# A nanobody against a Flavobacterium DUF2059 domain-containing protein

Target, the Flavobacterium DUF2059 domain-containing protein: MKKKLLIMSMLFGVFSFSNAQSIGDLTKSANSTASKAASAATNSFDVAGIANQVMGLLSPKLKLSESQKPLVNSLVNELLNKKKNILPTAVSDKAGYASKMTAIRDLFPAKMKKIIKPEQYTALLGLLPKSASSPSVLTKMLY

Starting nanobody, numbered sequentially along the chain: QVQLQESGGGLVQAGGSLRLSCAASGNISSINFMGWYRQAPGKEREFVAAIFGDGMPVYADSVKGRFTISRDNAKNTVYLQMNSLKPEDTAVYYCASGSAEYWGQGTQVTVSS

Predicted structure:
């Protein structure tokens, strides 16, 4: 049943699987198809490219100043790297993945609040995706 | 209305140390962080370190373990202690405030090999 392996594809906007249609039932010995799909998703997770897309959204929408931009970029890269490190568990440990991604979703506004002004923070809250199915580029970092 | 004044730059041999200071005056209660940025000739300005109102520091990867940012709230001054300096650290160092977008005039740091 490949639907649990396809949960990784519900990380919308951050990757597309190269058709790993698991015949997971072929082996009781393994989640080897799930492991390969998780490794492929991790290897295709382009931190630098996604960070650029996120900054391309945040910088104009929040009207980030030149002194704020490097700090926001550093935070964005930090959180994308954290997500990349937990992606291998997205299929094999769905609850653990969801818990760690919830932590990332909580950290982002909390850390941004230290960098940006209250008016910028209000704008940020309006940009945050509400679910993994949201079409926002921020979904690539937060789900 | 914030004014930032850097000092402490100079010439130092590789492996040496310098301490930069950035004194803030004016309406400093509106500043959520102060930071250090640097620009080498022919390069874009890059982030070095910042310190937030709660005292928490942030560092660029290239300076972690070598540089320390701190502040003296009584003097409204932020310090950058730069240890184990490398020729690659040669730049004009600018102090900046994040939320109000104020910049100092810069102080030159030159690290000779």
């Amino acid at each position: 049943m490949k639907k649990k392996l396809l949960i990784m594809s519900m990380l919308f906007g951050v990757f597309s699987f190269s058709n790993a249609q698991s015949i997971g039932d072929l082996t009781k010995s393994a989640n080897s198809t799930a492991s390969k799909a998780a490794s492929a998703a991790t290897n295709s997770f382009d931190v630098a490219g996604i960070a650029n897309q996120v900054m391309g959204l945040l910088s104009p929408k929040l009207k980030l100043s030149e002194s704020q931009k490097p700090l926001v970029n550093s935070l964005v890269n930090e959180l994308l790297n954290k997500k990349k490190n937990i992606l291998p568990t997205a299929v094999s440990d769905k609850a653990g993945y969801a818990s760690k991604m919830t932590a990332i979703r909580d950290l982002f506004p909390a850390k941004m609040k230290k960098i940006i002004k209250p008016e910028q923070y209000t704008a940020l809250l309006g940009l945050l995706p509400k679910s993994a199915s949201s079409p926002s580029v921020l979904t690539k970092m937060l789900y | 209305q914030v004014q930032l004044q850097e000092s402490g730059g100079g010439l130092v041999q590789a492996g040496g140390s310098l301490r930069l200071s950035c004194a803030a005056s004016g309406n400093i209660s509106s500043i959520n962080f102060m930071g250090w940025y640097r620009q080498a000739p022919g390069k874009e300005r890059e982030f070095v370190a910042a310190i937030f109102g709660d005292g928490m520091p942030v560092y660029a990867d290239s300076v972690k373990g070598r540089f320390t940012i701190s502040r003296d709230n009584a003097k409204n001054t932020v310090y950058l202690q730069m240890n184990s300096l490398k020729p690659e650290d040669t730049a004009v160092y600018y102090c900046a405030s994040g939320s109000a977008e104020y910049w100092g005039q810069g102080t030159q740091v030159t690290v000779s090999s």

The structures and binding effects described here, however plausible, were computed rather than measured.

## CDR3 and the target loop around Ser67

Carrying Gly98Val + Glu101Leu, the binder was predicted to bind far worse than the starting design, the first baseline. Binder Gly98 had hydrogen-bonded through its backbone to target Ser67, and Glu101 to target Ser65, Ser67 and the backbone of Glu66 and Ser67. The variant had no reliable pose. Leucine's side chain cannot hydrogen-bond, and valine may have crowded the loop.

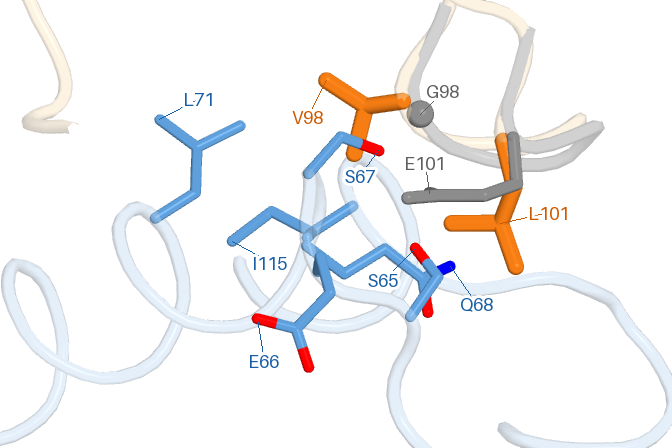
Gly98Val + Glu101Leu overlaid on the baseline pose near target Ser65, Glu66 and Ser67, with old side chains gray, new ones orange and target residues blue. Here and below, any dashes link polar atoms that lie close in one sampled model; the text goes by what most predictions agree on, which may be fewer bonds.

Ile31Phe + Glu101Leu sharply lowered predicted binding, again leaving the pose uncertain. Binder Ile31, in CDR1, had made no stable contact, so suspicion fell on the lost carboxylate at 101, although the phenylalanine could have contributed.

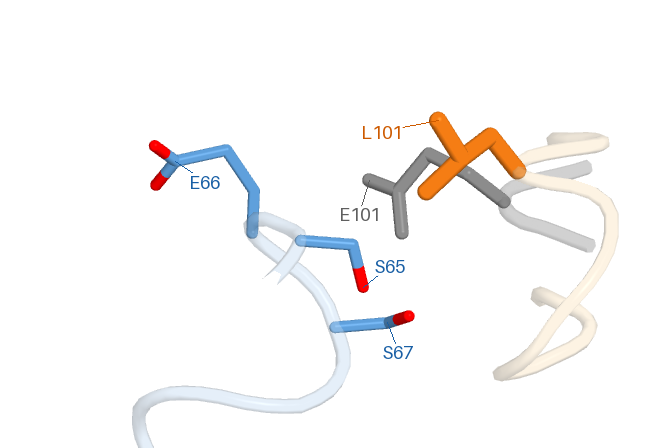
Glu101Leu beside target Ser65, Glu66 and Ser67.

Computationally, the binder with Gly98Asn + Glu101Asp bound unfavorably compared with the baseline. Asn98 kept the backbone bond to target Ser67 and packed against Gln68. The shorter Asp101 still bonded to the target's Glu66 backbone but lost the bonds to both serines, while binder Asn32 lost its bonds to the backbone of target Lys114 and Ile115. This thinner polar network probably explained the decline.

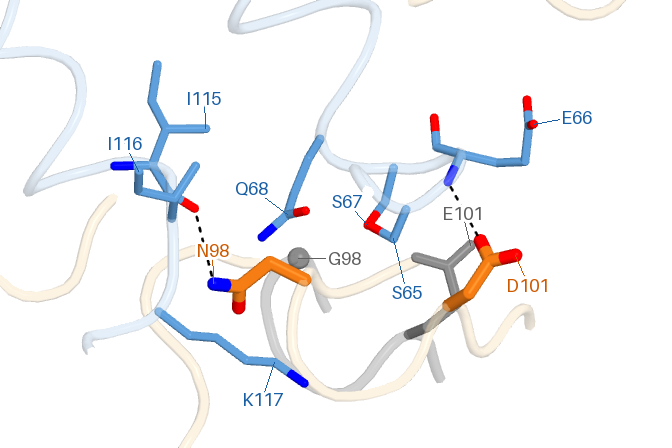
Gly98Asn + Glu101Asp with target Ser65 through Gln68 and Ile115 through Lys117.

With Ser97Thr + Gly98Ala, the binder fell far below the baseline in predicted binding and had no dependable pose. Both original residues had bonded to target Ser67 through their backbones. Each mutation added only a methyl group, suggesting tight space or a sensitive loop conformation.

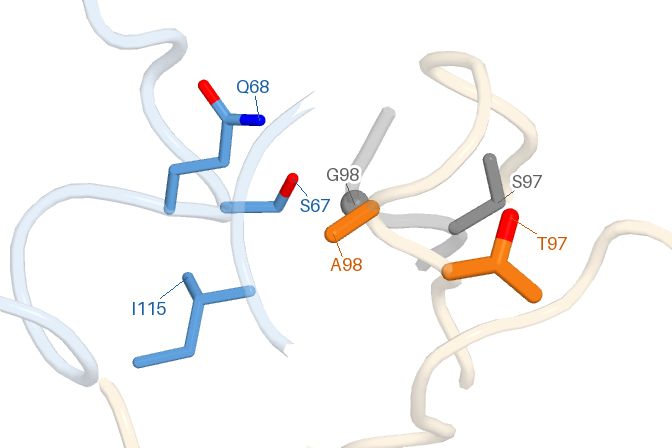
Ser97Thr + Gly98Ala near target Ser67, Gln68 and Ile115.

## The target helices and the neighboring loop

Phe33Tyr + Val58Tyr raised predicted binding and became the baseline. In CDR1, Tyr33 retained phenylalanine's packing against target Leu71 and Ile115, and traded packing on Ser67 and Gln68 for a hydrogen bond to Ser67. In CDR2, Val58 had only grazed target Leu71, whereas Tyr58 packed along Leu71, Leu75 and Glu78 and hydrogen-bonded to Glu78 and the Leu75 backbone. A ring tipped with a hydroxyl plausibly suited both sites, where nonpolar and polar groups lie together.

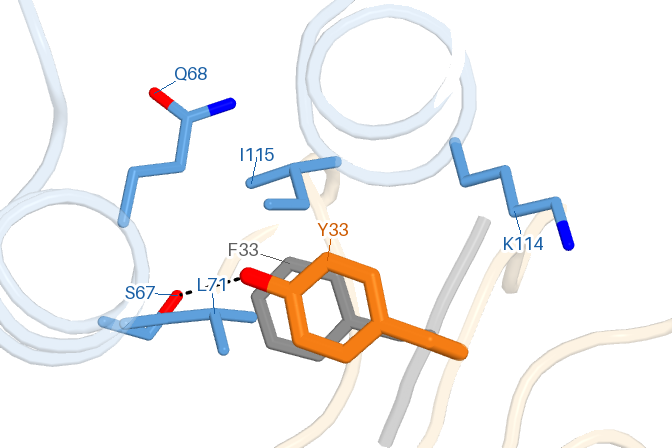
Phe33Tyr among target Ser67, Gln68, Leu71, Lys114 and Ile115.

In the calculations, the binder bearing Ser99Tyr + Glu101Lys compared very unfavorably with the new baseline, and no trustworthy pose emerged. Binder Ser99 had rested against target Lys117, where a ring may not have fitted. Lysine at 101 reversed the charge and could not accept the hydrogen bonds that glutamate had.

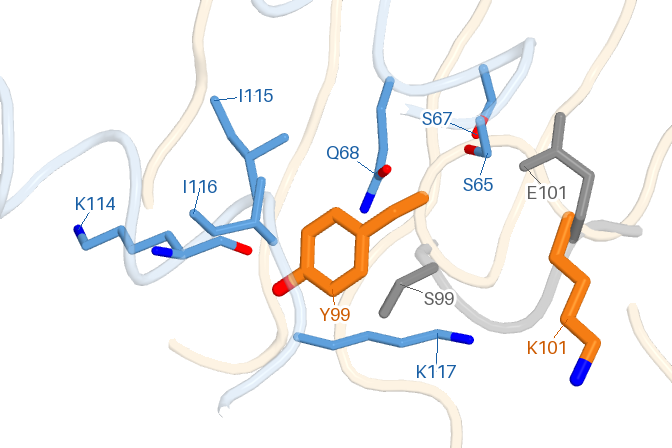
Ser99Tyr + Glu101Lys overlaid on the baseline pose near target Ser65, Ser67 and Lys117.

Carrying Ser97Tyr + Ser99Asn, the binder was expected to bind much worse. Its Ser97 had by then only brushed target Ser67, and Ser99 had packed against Lys117. The variant could not be placed with confidence, hinting that this stretch of CDR3 tolerated little added bulk even where contact was light.

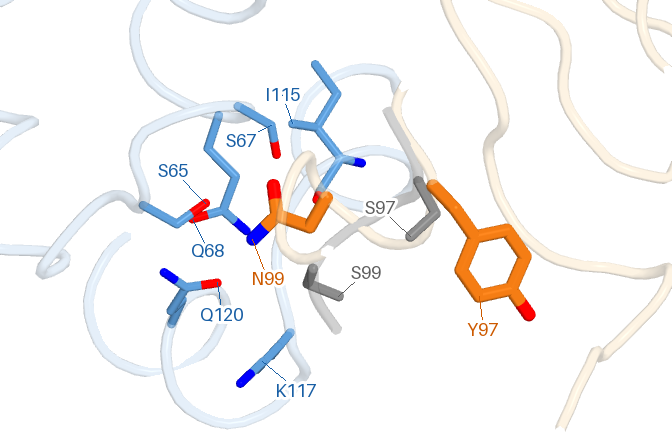
Ser97Tyr + Ser99Asn overlaid on the baseline pose near target Ser67, Gln68 and Lys117.

Pro57Ile + Glu101Asp improved modelled binding, and both mutations were carried forward. Neither residue at binder position 57 steadily touched the target. Asp101 this time preserved glutamate's hydrogen bonds to target Ser65, Glu66 and Ser67, and framework Arg45 gained a salt bridge to target Glu66, although Tyr58 lost some packing. Since aspartate had also appeared in a poorer variant, its value probably depended on its surroundings, and an indirect effect of Ile57 remained possible.

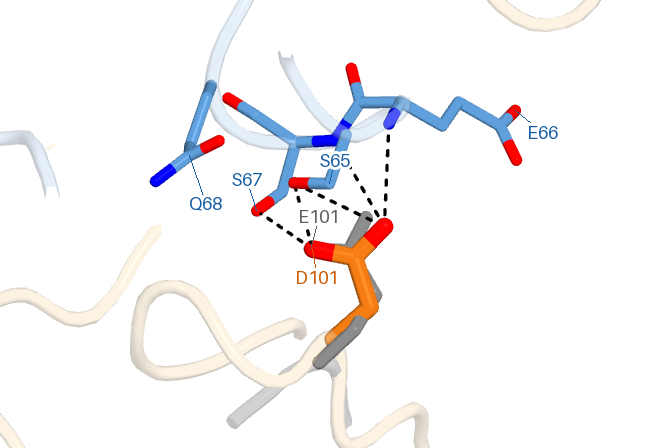
Glu101Asp beside target Ser65, Glu66, Ser67 and Gln68.

Computationally, the binder with Phe52Thr + Ser99Thr bound far less favorably than this baseline. Phe52, in CDR2, had packed against target Lys114 and Ile115, but threonine scarcely reached Lys114. Thr99 gave up serine's packing on target Gln68 and only skimmed Lys117. Hydrogen bonds from binder Asn32 to target Lys114 and from Tyr58 to Glu78 also vanished, suggesting a general loosening.

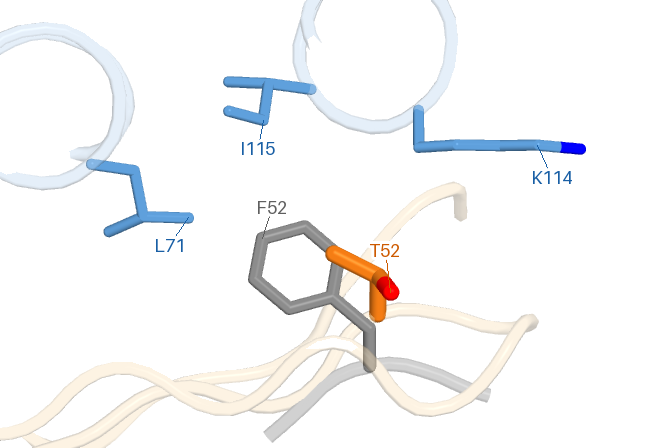
Phe52Thr near target Leu71, Lys114 and Ile115.

With Ala96Leu + Asp101Met, predicted binding was far worse and the pose unresolved. Binder Ala96 had lain at the edge of contact with target Ser67, so leucine may have crowded it. Methionine, like leucine and lysine before it, removed the carboxylate that had gripped the target loop.

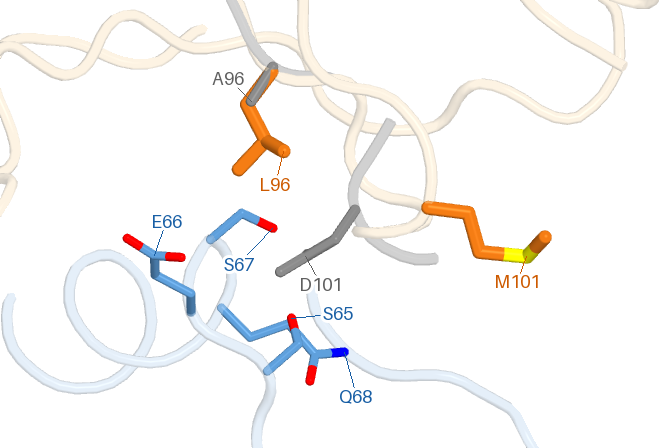
Ala96Leu + Asp101Met overlaid on the baseline pose near target Ser65 through Gln68.

Tyr58Val + Asp101Leu greatly lowered predicted binding and left no credible pose. Binder Tyr58 had packed against target Ser74 and Leu75 and bonded to Glu78. Valine had supported a pose in the starting design, so losing the acid at 101 was the likelier cause of the collapse.

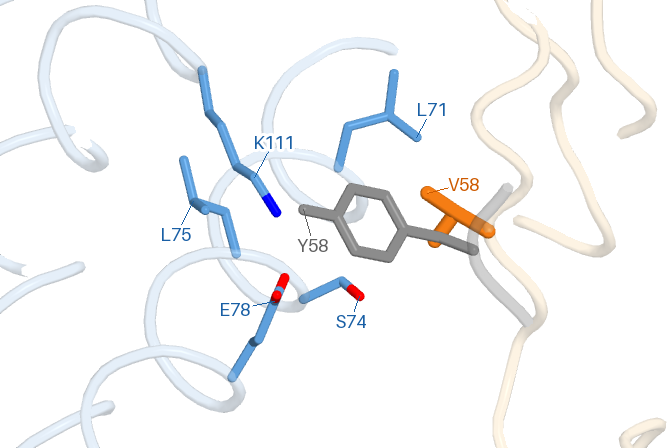
Tyr58Val beside target Leu71, Ser74, Leu75 and Glu78.

The modelled binder bearing Tyr58Leu + Gly98Ala also compared very poorly with the baseline and lacked a reliable pose. Leucine offered nonpolar surface but no hydroxyl for target Glu78. Alanine again replaced the glycine whose backbone had bonded to target Ser67, and either loss could have mattered.

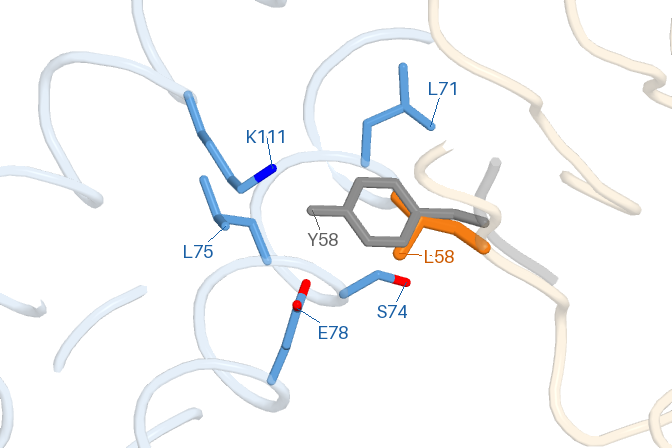
Tyr58Leu beside target Leu71, Ser74, Leu75 and Glu78.

## The patch around target Ile115 and the flanking contacts

Carrying Tyr33Phe + Phe52His, the binder was predicted to bind worse than the baseline. Phe33 packed against target Leu71, Lys114 and Ile115 but lost the hydrogen bond to Ser67. The smaller, more polar His52 kept target Lys114 but not Ile115, and binder Asp101 lost its bond to target Ser65. Both polar anchoring and nonpolar cover seemed to suffer.

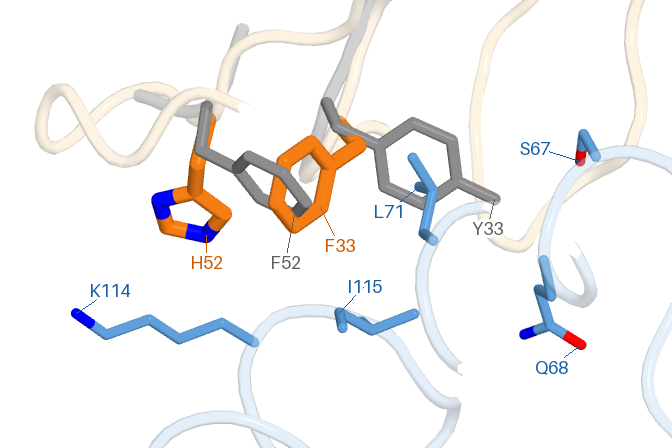
Tyr33Phe + Phe52His among target Ser67, Leu71, Lys114 and Ile115.

Ser99Gly + Ala100Pro raised predicted binding and gave the next baseline. Binder Ser99 had packed against target Gln68 and Lys117, and Ala100 had made no steady contact. Both replacements merely grazed Lys117, and binder Asn32 lost its bonds to the target backbone. The contacts therefore did not explain the gain, though glycine followed by proline may have favored a suitable CDR3 turn.

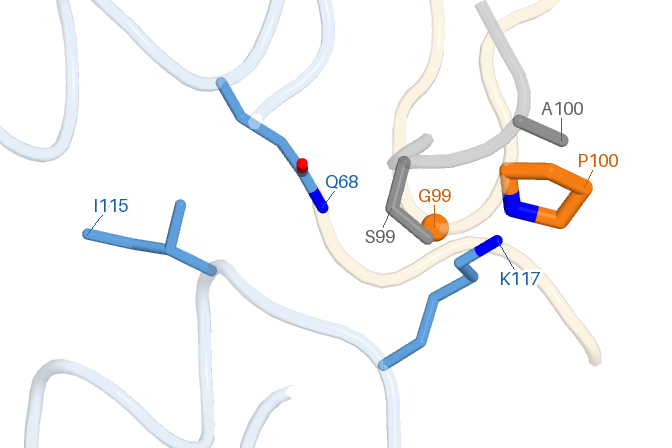
Ser99Gly + Ala100Pro near target Gln68, Ile115 and Lys117.

In the calculations, the binder with Phe52Tyr + Pro100Phe bound far less favorably than that baseline, with no convincing pose. The added hydroxyl at 52 may have disturbed packing against target Lys114 and Ile115. Alternatively, replacing the proline near target Lys117 may have reshaped CDR3.

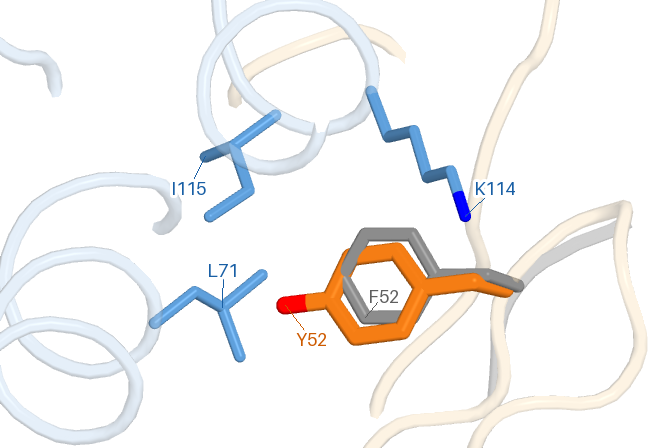
Phe52Tyr overlaid on the baseline pose near target Leu71, Lys114 and Ile115.

With Tyr58Val + Asp101Leu, now on the baseline containing Gly99 and Pro100, the binder was again expected to bind far worse, and its pose was uncertain. The altered CDR3 apparently could not compensate for removing the side chains that bonded to target Glu78, Ser65 and Ser67.

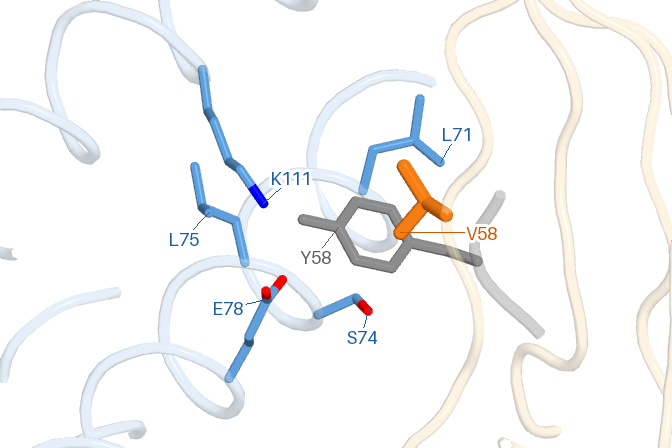
Tyr58Val near target Leu71, Ser74, Leu75, Glu78 and Lys111.

## The interface as a whole

The best design combined Phe33Tyr + Pro57Ile + Val58Tyr + Ser99Gly + Ala100Pro + Glu101Asp. It had a confidently modelled interface and was predicted to bind far better than the start.

Final sequence: QVQLQESGGGLVQAGGSLRLSCAASGNISSINYMGWYRQAPGKEREFVAAIFGDGMIYYADSVKGRFTISRDNAKNTVYLQMNSLKPEDTAVYYCASGGPDYWGQGTQVTVSS

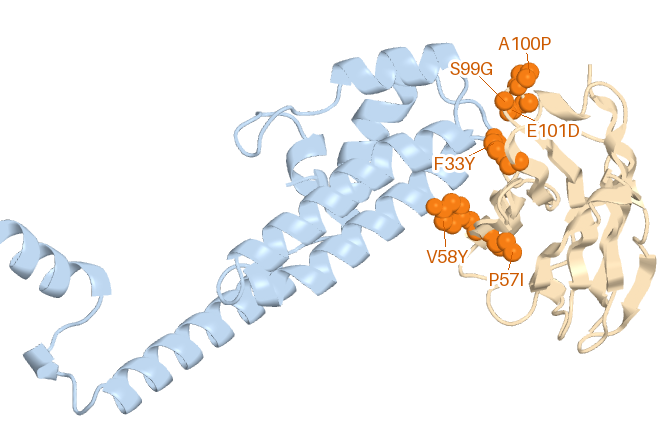
The final complex, with the target pale blue, the binder pale orange and side chains that differ from the start as orange spheres.

Because mutations came in pairs, individual preferences remained inferences. At the target's Ser65–Ser67 loop, the predictions favored an acidic residue at binder position 101, supported by hydrogen bonds from Tyr33 and framework Tyr37, packing from Trp103, and a salt bridge from Arg45 to target Glu66.

Along the helices they favored aromatic side chains: binder Tyr33 and Phe47 against target Leu71, Phe52 against Lys114 and Ile115, and Tyr58 against Ser74 and Leu75, with a hydroxyl for Glu78. Binder Ala50 and Met56 added packing, and Asp54 paired with target Lys114.

In CDR3 the predictions favored small residues at 96 through 99, including glycine at 98, followed by proline at 100. They argued against enlarging that stretch, replacing Phe52 with smaller or more polar residues, or putting a nonpolar or positive side chain at 101.